The binder covers a patch of polyprenol monophosphomannose synthase, from the Terrabacteria group, where β-strands run between flanking helices and short loops. The surface mixes charged side chains, accessible backbone and small nonpolar areas.

Target sequence: MGTPDALKTAVTVVIPTYNERENIERVVRDVMALGGRYRVLVIDDSSPDGTGAVVTAMVTAFPGRVELMTRARKEGIGRAYITGFLHALASDVPLIAQMDADHSHQPSDLPRLVEAAESHDLVLASRYIDGGETVGWPWHRKLISRLGGLYAGIILGVPVRDLTGGFKVWRRKVLEDIDLASIHSDGYCFQIETTYRAIQKRASYTQVPITFTDRVAGKSKLSRRVVIEAMFIPWNLRLRHMLNRPW

The starting binder is a 124-residue nanobody: QVQLQESGGGLVQPGGSLRLSCAASGFTFSNNYMSWVRQAPGEGREWVSGISPTGGFTDYADSVKGRFTIARDNVKNTLYLLMDSLKSDDTAVYYCAKVDVEKYSRGRRAYDSWGQGTQVTVSS

Structure prediction before any mutation:
């Protein structure tokens, strides 16, 4: 017999958006369909395509369960997530999830992540552990991504296979402990930094396998600049940790 | 300058009702998390209720859950607290507060602006 929704731990799902008009309604509705414990906080970077208006209609359609915060301009996904985390912490919620709006993260995986959060402070959805996979990726993209994850884990000295993934569930206390206001990193550096800080603060964590689906084959583009920047991120984080004594 | 002005307090008998209002100016009200905070005589400040920028999320302290209702009107830039079934324990100065979501307070809420407060007294 399942626990009634009124007795389950509440979860706020933080979803950053920029020009996600065609995706956001379905993602929010899929999260809402998971049960009454879930609330959605959308952080929209003043999308010109009407994403904000779509979310505003959903605030009305789901009383008490959907909220919109509008940021003045696009400043990167990391800044949007920081805004979302700070606002989620301003409400009375014990669990905070993060996920992207583009259906690469499946809302149907949230219950498994949230269940794992019953016994762990931080739950990481992972593409690269047993049972995880990346559907629709060419082999060289799979290899580069796996090697990047392994590289970052070795440099940082942490046993996490998928440090760049953006699908996570946090206990509230962990987000309070990692000094969100001092995080200025963006993109996958942001994802690595938040997880690294949590592990350095001795948060208990676990990894849950997921399937990551690329929605358009061949659309993905790795720039040389992005790869080069990613190579220095773990060294920068490790050096900052060694110099700035603990978070 | 951010300005918050509370009103609507007064003397009421146990079981009575009051509606507090907070007129806001000097900032974009509709983009800000807002809270009601109270301070009883000789006590520290106690968070009462919070409301998200559009009103999509509302939260209540356990001591007031089911009796108080927080609301906002983003056209009039006004925050409300509807207090029903008032008890003597609810006697306090009630403050309207603008939540500072960008500052960190370890396990504590942070506010960057406060009103002057309005007195609520519940006595027979």
């Amino acid at each position: 017999m399942g626990t009634p929704d009124a007795l389950k731990t509440a979860v706020t799902v933080v979803i950053p958006t920029y020009n996600e008009r065609e995706n956001i309604e379905r993602v929010v509705r899929d999260v809402m369909a998971l049960g009454g414990r879930y609330r959605v906080l959308v952080i929209d970077d003043s999308s010109p395509d009407g994403t904000g208006a779509v979310v505003t209609a959903m605030v009305t359609a789901f009383p008490g369960r959907v909220e919109l915060m509008t940021r003045a301009r696009k400043e990167g996904i990391g800044r949007a997530y920081i805004t979302g985390f700070l606002h989620a912490l301003a409400s009375d919620v014990p669990l905070i999830a993060q996920m992207d709006a583009d259906h690469s993260h499946q809302p149907s995986d949230l219950p498994r992540l949230v269940e794992a959060a019953e016994s762990h402070d931080l739950v990481l959805a992972s593409r690269y552990i047993d049972g995880g996979e990346t559907v629709g990726w060419p082999w060289h993209r799979k290899l580069i991504s796996r090697l990047g994850g392994l590289y970052a884990g070795i440099i940082l000295g942490v046993p996490v296979r998928d440090l760049t993934g953006g699908f996570k569930v946090w206990r509230r206390k962990v987000l309070e402990d990692i000094d969100l206001a001092s995080i200025h990193s963006d993109g996958y550096c942001f994802q690595i930094e938040t997880t690294y800080r949590a592990i350095q603060k001795r948060a208990s964590y676990t990894q849950v396998p997921i399937t990551f689906t690329d929605r358009v084959a061949g659309k993905s583009k790795l720039s040389r600049r992005v790869v080069i920047e990613a190579m220095f991120i773990p060294w920068n984080l490790r050096l900052r940790h060694m110099l700035n004594r603990p978070w | 300058q951010v300005q918050l002005q509370e009103s609507g307090g007064g003397l009421v008998q146990p079981g009575g009702s009051l509606r507090l209002s907070c007129a806001a100016s000097g900032f974009t009200f509709s983009n800000n998390y807002m809270s009601w905070v109270r301070q009883a005589p000789g006590e520290g400040r106690e968070w009462v209720s919070g409301i998200s920028p559009t009103g999509g999320f509302t939260d209540y302290a356990d001591s007031v859950k089911g009796r108080f209702t927080i609301a906002r009107d983003n056209v009039k830039n006004t925050l409300y607290l509807l207090m029903d079934s008032l008890k003597s324990d609810d006697t306090a100065v009630y403050y309207c507060a603008k939540v500072d979501v960008e500052k960190y307070s370890r396990g504590r809420r942070a506010y960057d602006s406060w009103g002057q407060g309005t007195q609520v007294t519940v006595s027979s």

Numbering runs sequentially along each chain and follows no antibody scheme. All structures and changes in binding described here are computed, and none is measured.

In the starting model, the nanobody's CDR2 lies along target residues G64 to E67 and reaches across to the target's R39 and L41. CDR1 and CDR3 meet the target helix carrying L86, H87 and A90, and CDR3 continues toward the target's D177. Every mutation is in the binder and is made on the current lead, at first the starting design.

The first variant, Y104R, replaces a CDR3 tyrosine that only grazes the target's E176. With Y104R, the binder is expected to bind far less tightly. The model finds no reliable placement for it, so the arginine's contacts are unknown. A nearby acidic residue is evidently not enough to favor a positive charge here.

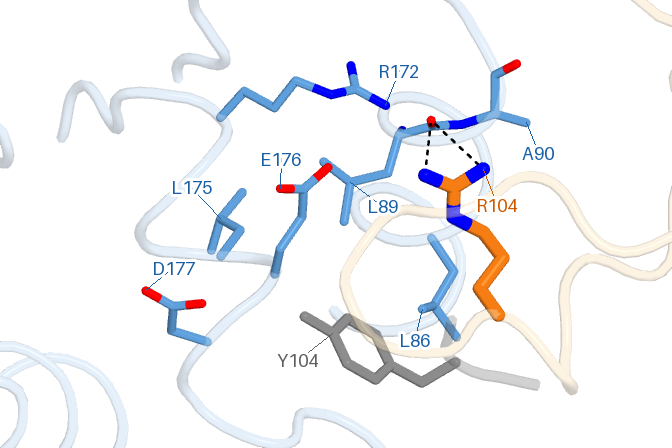
Y104R near target residues L89, A90, R172 and E176, with the old side chain in gray, the new one in orange and the target's residues in blue. Each close-up shows one of several predicted models, with close polar atoms joined by dashes; only those that persist from model to model count as bonds in the text.

V101I adds a carbon to a CDR3 valine that rests against the target's L86 and H87. The mutation severely compromises predicted affinity, and the binder's position becomes uncertain. Valine may already fill the space available against this helix.

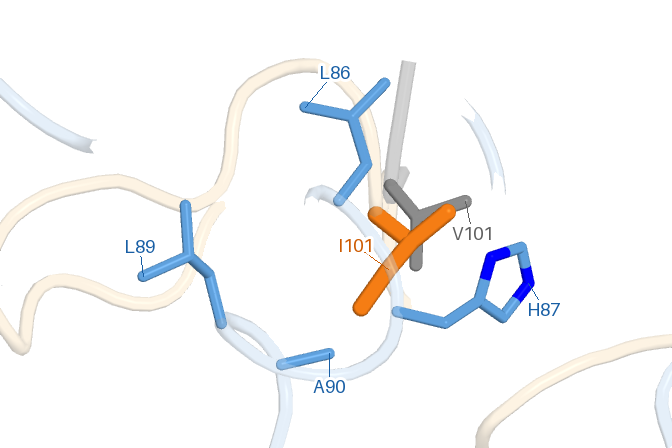
V101I, overlaid on the earlier design's pose, with target residues L86, H87, L89 and A90.

G56P changes a CDR2 glycine whose backbone hydrogen-bonds to that of the target's G64. Predicted binding goes down sharply, and no dependable complex emerges. Proline has no amide hydrogen and tightly restricts the backbone, either of which could disrupt this pairing.

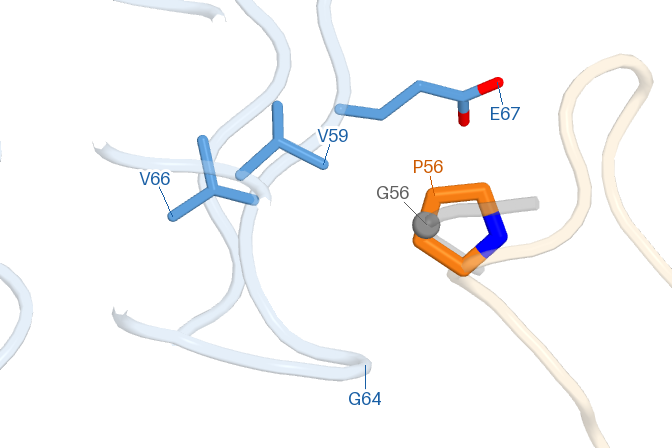
G56P beside target residues V59, G64, V66 and E67.

T58E puts a negative charge on a CDR2 position that makes only glancing contact with the target's R39. With T58E, the modelled complex seems much more loosely bound. Its geometry is too uncertain to show whether a salt bridge forms, and the threonine's slight contact does not explain the loss.

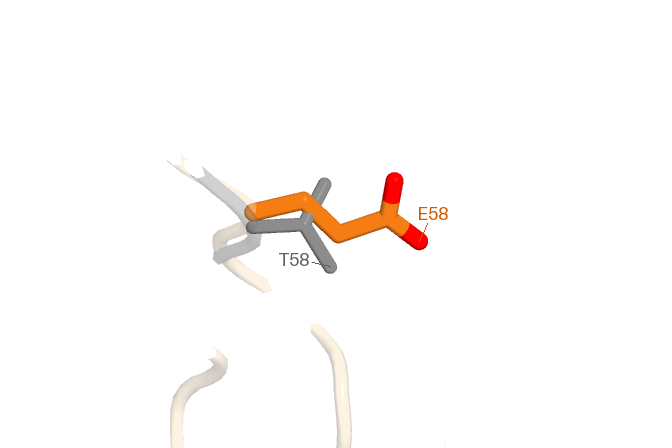
T58E, with no target residue close enough to be drawn.

F57I replaces a CDR2 ring that lies across the target's R39, L41, R65, V66 and E67. According to the prediction, this variant binds far worse than the current lead, with no settled orientation. Hydrophobicity alone seems insufficient, perhaps because a branched side chain cannot cover the strands as a flat ring does.

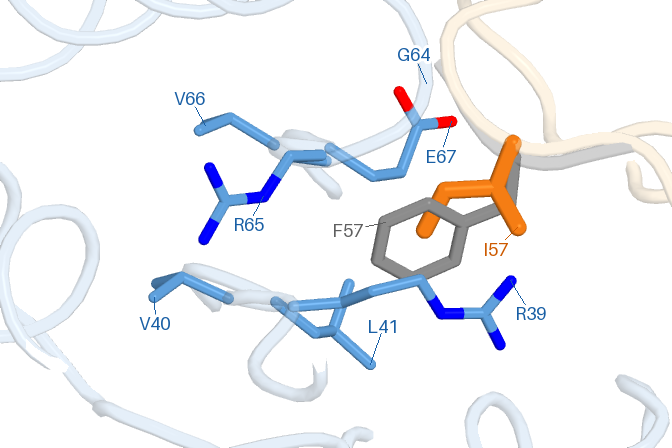
F57I, superimposed on the earlier design's pose, with target residues R39, L41, R65, V66 and E67.

P53D alters a CDR2 proline that brushes the target's E67 and M69. With P53D, the binder is expected to bind much less tightly, and its new contacts cannot be assigned. Aspartate may be repelled by E67, and the loop may also miss the proline's rigidity.

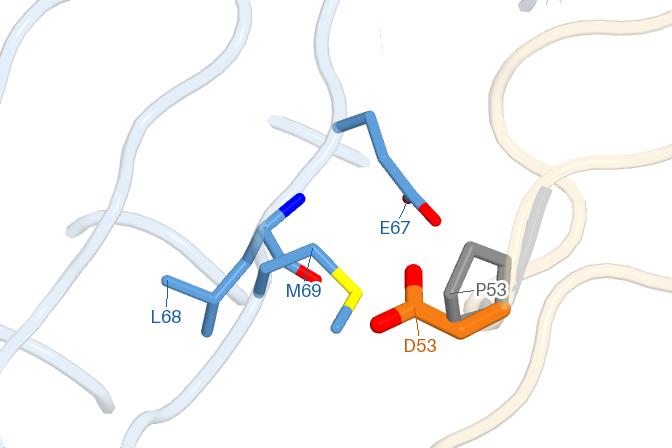
P53D, laid onto the earlier design's pose, with target residues E67, L68 and M69.

T54L replaces a CDR2 threonine that sits against the target's E67 and hydrogen-bonds to it through both side chain and backbone. The mutation boosts predicted affinity, and this variant becomes the current lead. Leucine gives up the side-chain bond, keeps the backbone one and extends its packing to the target's V59 and L68. Elsewhere, binder F57 gains contact with target T12, and binder Y104 gains a hydrogen bond to target R172. The added nonpolar burial probably outweighs the lost polar contact.

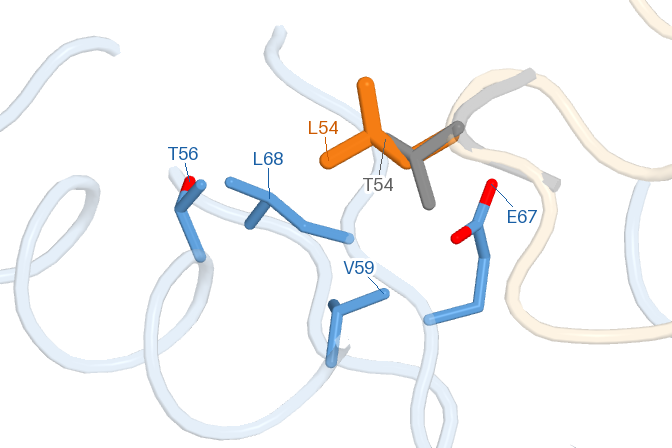
T54L among target residues T56, V59, E67 and L68.

Y33I changes a CDR1 tyrosine that, in the current lead, leans on the target's H87 and A90 and hydrogen-bonds to the H87 backbone. Computed binding drops steeply, leaving no trustworthy picture of the interface. Isoleucine may lack the reach or the polar tip that this position needs.

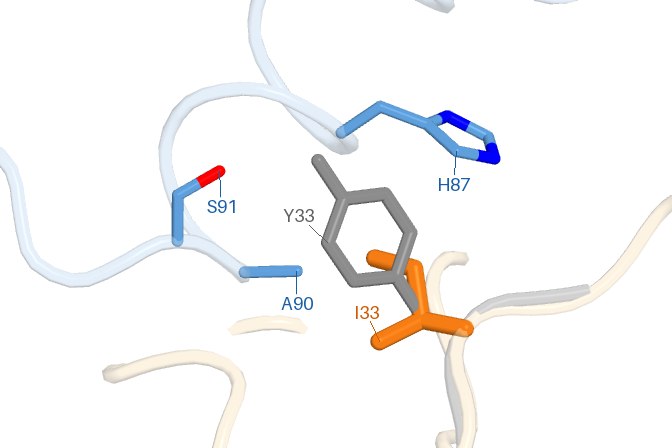
Y33I, overlaid on the earlier design's pose, with target residues H87, A90 and S91.

F57D puts aspartate in place of the CDR2 ring, which now touches the target's T12 as well as R39, L41 and R65 to E67. The predicted complex seems far more loosely bound, and its arrangement is unresolved. As with isoleucine, losing the ring's broad coverage is a likely cause, and the nearby target arginines apparently do not compensate.

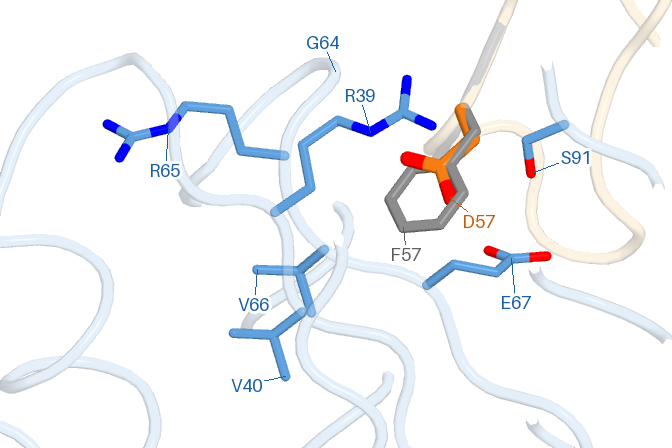
F57D, superimposed on the earlier design's pose, with target residues R39, R65, V66, E67 and S91.

G55K adds a long, positive side chain at a CDR2 glycine that scarcely meets the target's E67. According to the prediction, the variant binds much worse than the current lead and cannot be placed reliably. The old contact is too slight to account for this, but the turn may need a backbone shape that favors glycine.

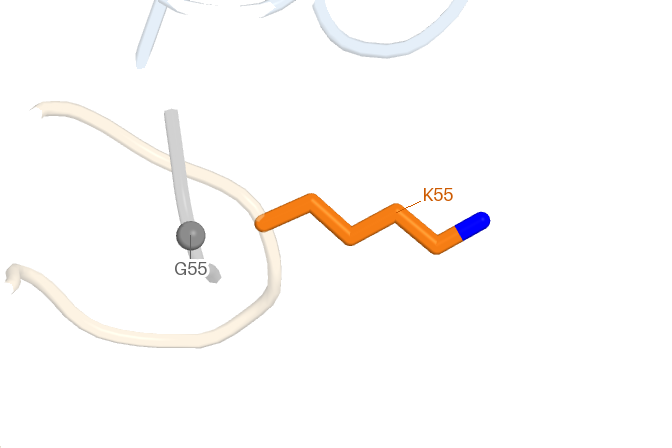
G55K, with no target residue near enough to appear.

Y33R exchanges the CDR1 tyrosine, with its contacts to the target's H87 and A90, for arginine. With Y33R, the binder is expected to bind more tightly, so the current lead becomes Y33R+T54L. Arginine lies against the target's A90 and S91 and no longer engages H87. Binder F57 also loses its contact with target T12, and binder D59 its salt bridge to target R39, so the contacts do not readily explain the gain. Taken with Y33I, the result suggests that a long side chain with a polar end suits this helix end.

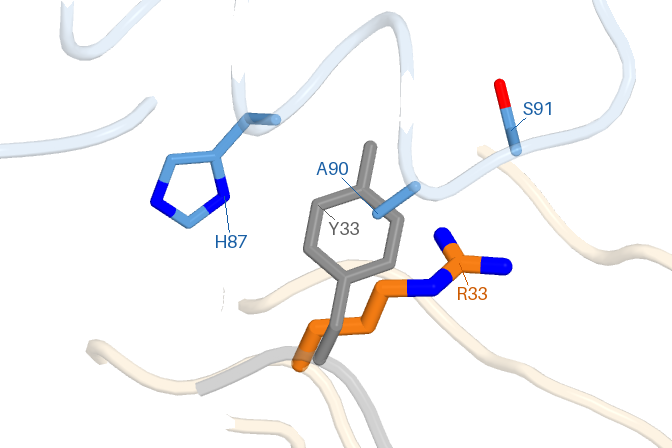
Y33R next to target residues H87, A90 and S91.

S52R enlarges a CDR2 serine that touches and hydrogen-bonds to the target's E67. The mutation greatly compromises predicted affinity, and no credible binding mode is found. Although arginine complements glutamate in charge, it is probably too large for the space the serine occupies.

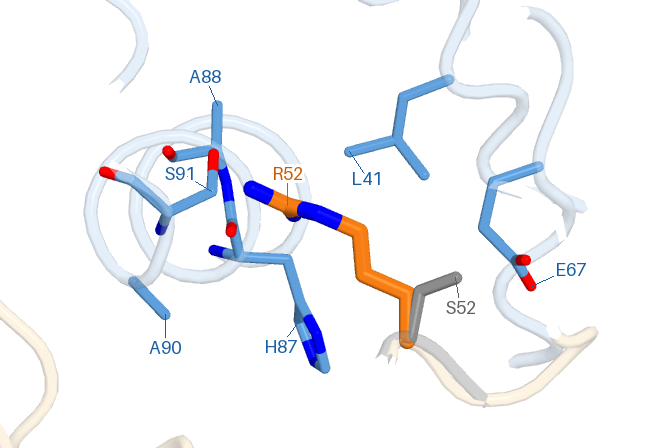
S52R, laid onto the earlier design's pose, with target residues L41, E67, H87 and S91.

N31Y replaces a CDR1 asparagine that hydrogen-bonds to the backbone of the target's T70. Predicted binding falls a long way, and where the tyrosine would sit is unclear. The ring's bulk, the loss of the hydrogen bond or both could be responsible.

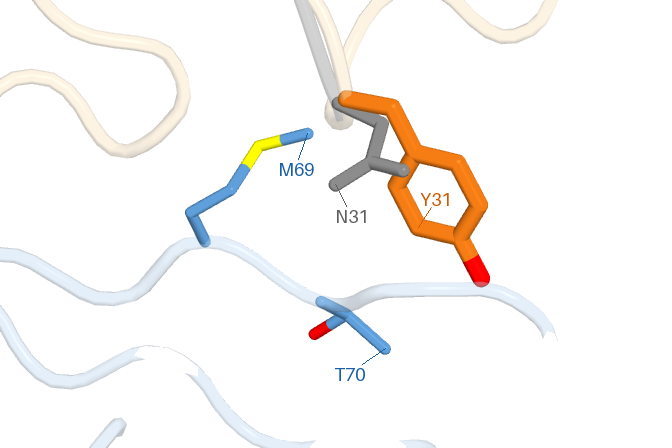
N31Y, overlaid on the earlier design's pose, with target residues M69 and T70.

L54Y swaps the CDR2 leucine, which nestles against the target's V59, E67 and L68, for tyrosine. The modelled complex seems about as tightly bound, and the current lead keeps leucine. Tyrosine retains the backbone bond to E67 and the contact with L68, but no longer packs against V59 or E67. Hydrogen bonds also disappear between binder N31 and target T70, and from binder Y104 to target R172 and E176. Covering L68, which leucine and tyrosine do and threonine does not, may be what matters most here.

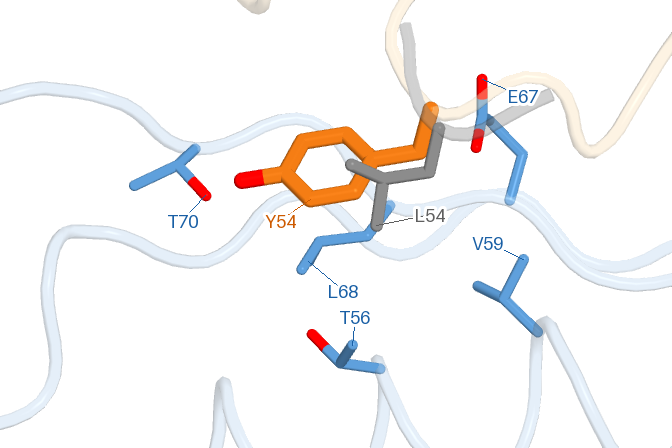
L54Y among target residues T56, V59, E67, L68 and T70.

Y104W changes the CDR3 tyrosine, which in the current lead contacts the target's L89, A90 and E176 and hydrogen-bonds to R172 and E176. According to the prediction, this variant binds better than the current lead, and it takes over. Tryptophan keeps only the contact with A90. Elsewhere, binder P53 settles against target M69, while binder N31 loses its bond to target T70. These contacts do not clearly explain the gain, although the contrast with Y104R suggests that a large aromatic face suits the site.

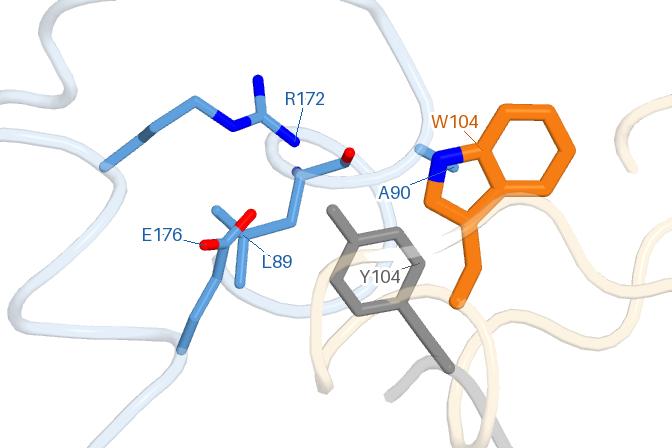
Y104W near target residues L89, A90, R172 and E176.

The best design overall is Y33R+T54L+Y104W, which is predicted to bind far better than the starting nanobody and has a confidently modelled interface.

Final sequence: QVQLQESGGGLVQPGGSLRLSCAASGFTFSNNRMSWVRQAPGEGREWVSGISPLGGFTDYADSVKGRFTIARDNVKNTLYLLMDSLKSDDTAVYYCAKVDVEKWSRGRRAYDSWGQGTQVTVSS

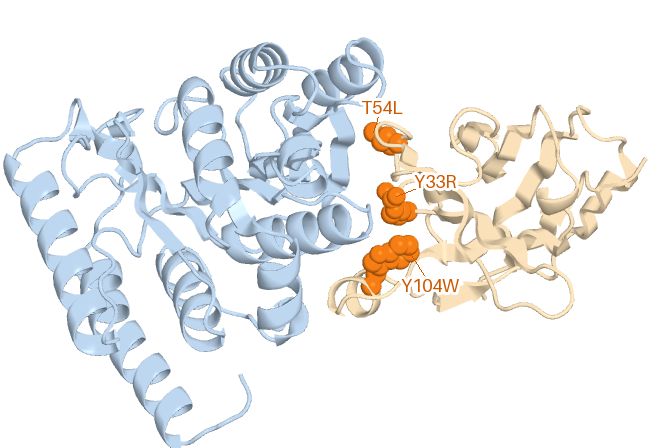
The whole final complex, with the target in pale blue, the binder in pale orange and the side chains of Y33R+T54L+Y104W as orange spheres.

Against this target, the predictions favor a CDR2 that fits closely around the target's E67. That means a small hydrogen-bonding serine at binder position 52, proline at 53 against target M69, and glycines at 55 and 56, whose backbones bond to E67, with G56 also pairing with target G64. Position 54 does best with a sizeable, largely nonpolar side chain that reaches target L68, with leucine and tyrosine about equal. Position 57 favors phenylalanine, whose ring spans the neighboring strands.

On the target helix from L86 to A90, the predictions favor valine at binder position 101, a large aromatic residue at 104 and a long, polar-tipped residue at 33. In the final model, binder R33 and W104 both rest on target A90, and R33 also hydrogen-bonds to its backbone. Asparagine is preferred to tyrosine at binder position 31, even though its hydrogen bond appears dispensable.

The changes to avoid are extra bulk at binder positions 31, 52 and 101, isoleucine at 33, loss of the ring at 57 or 104, and replacement of the CDR2 proline or glycines, though most of these positions are sampled by only one substitution. A nearby opposite charge on the target is a poor guide, since Y104R, T58E, F57D, G55K and S52R all have one and all sharply weaken predicted binding. The predictions appear to reward fit, nonpolar coverage and an undisturbed CDR2 backbone more than charge pairing.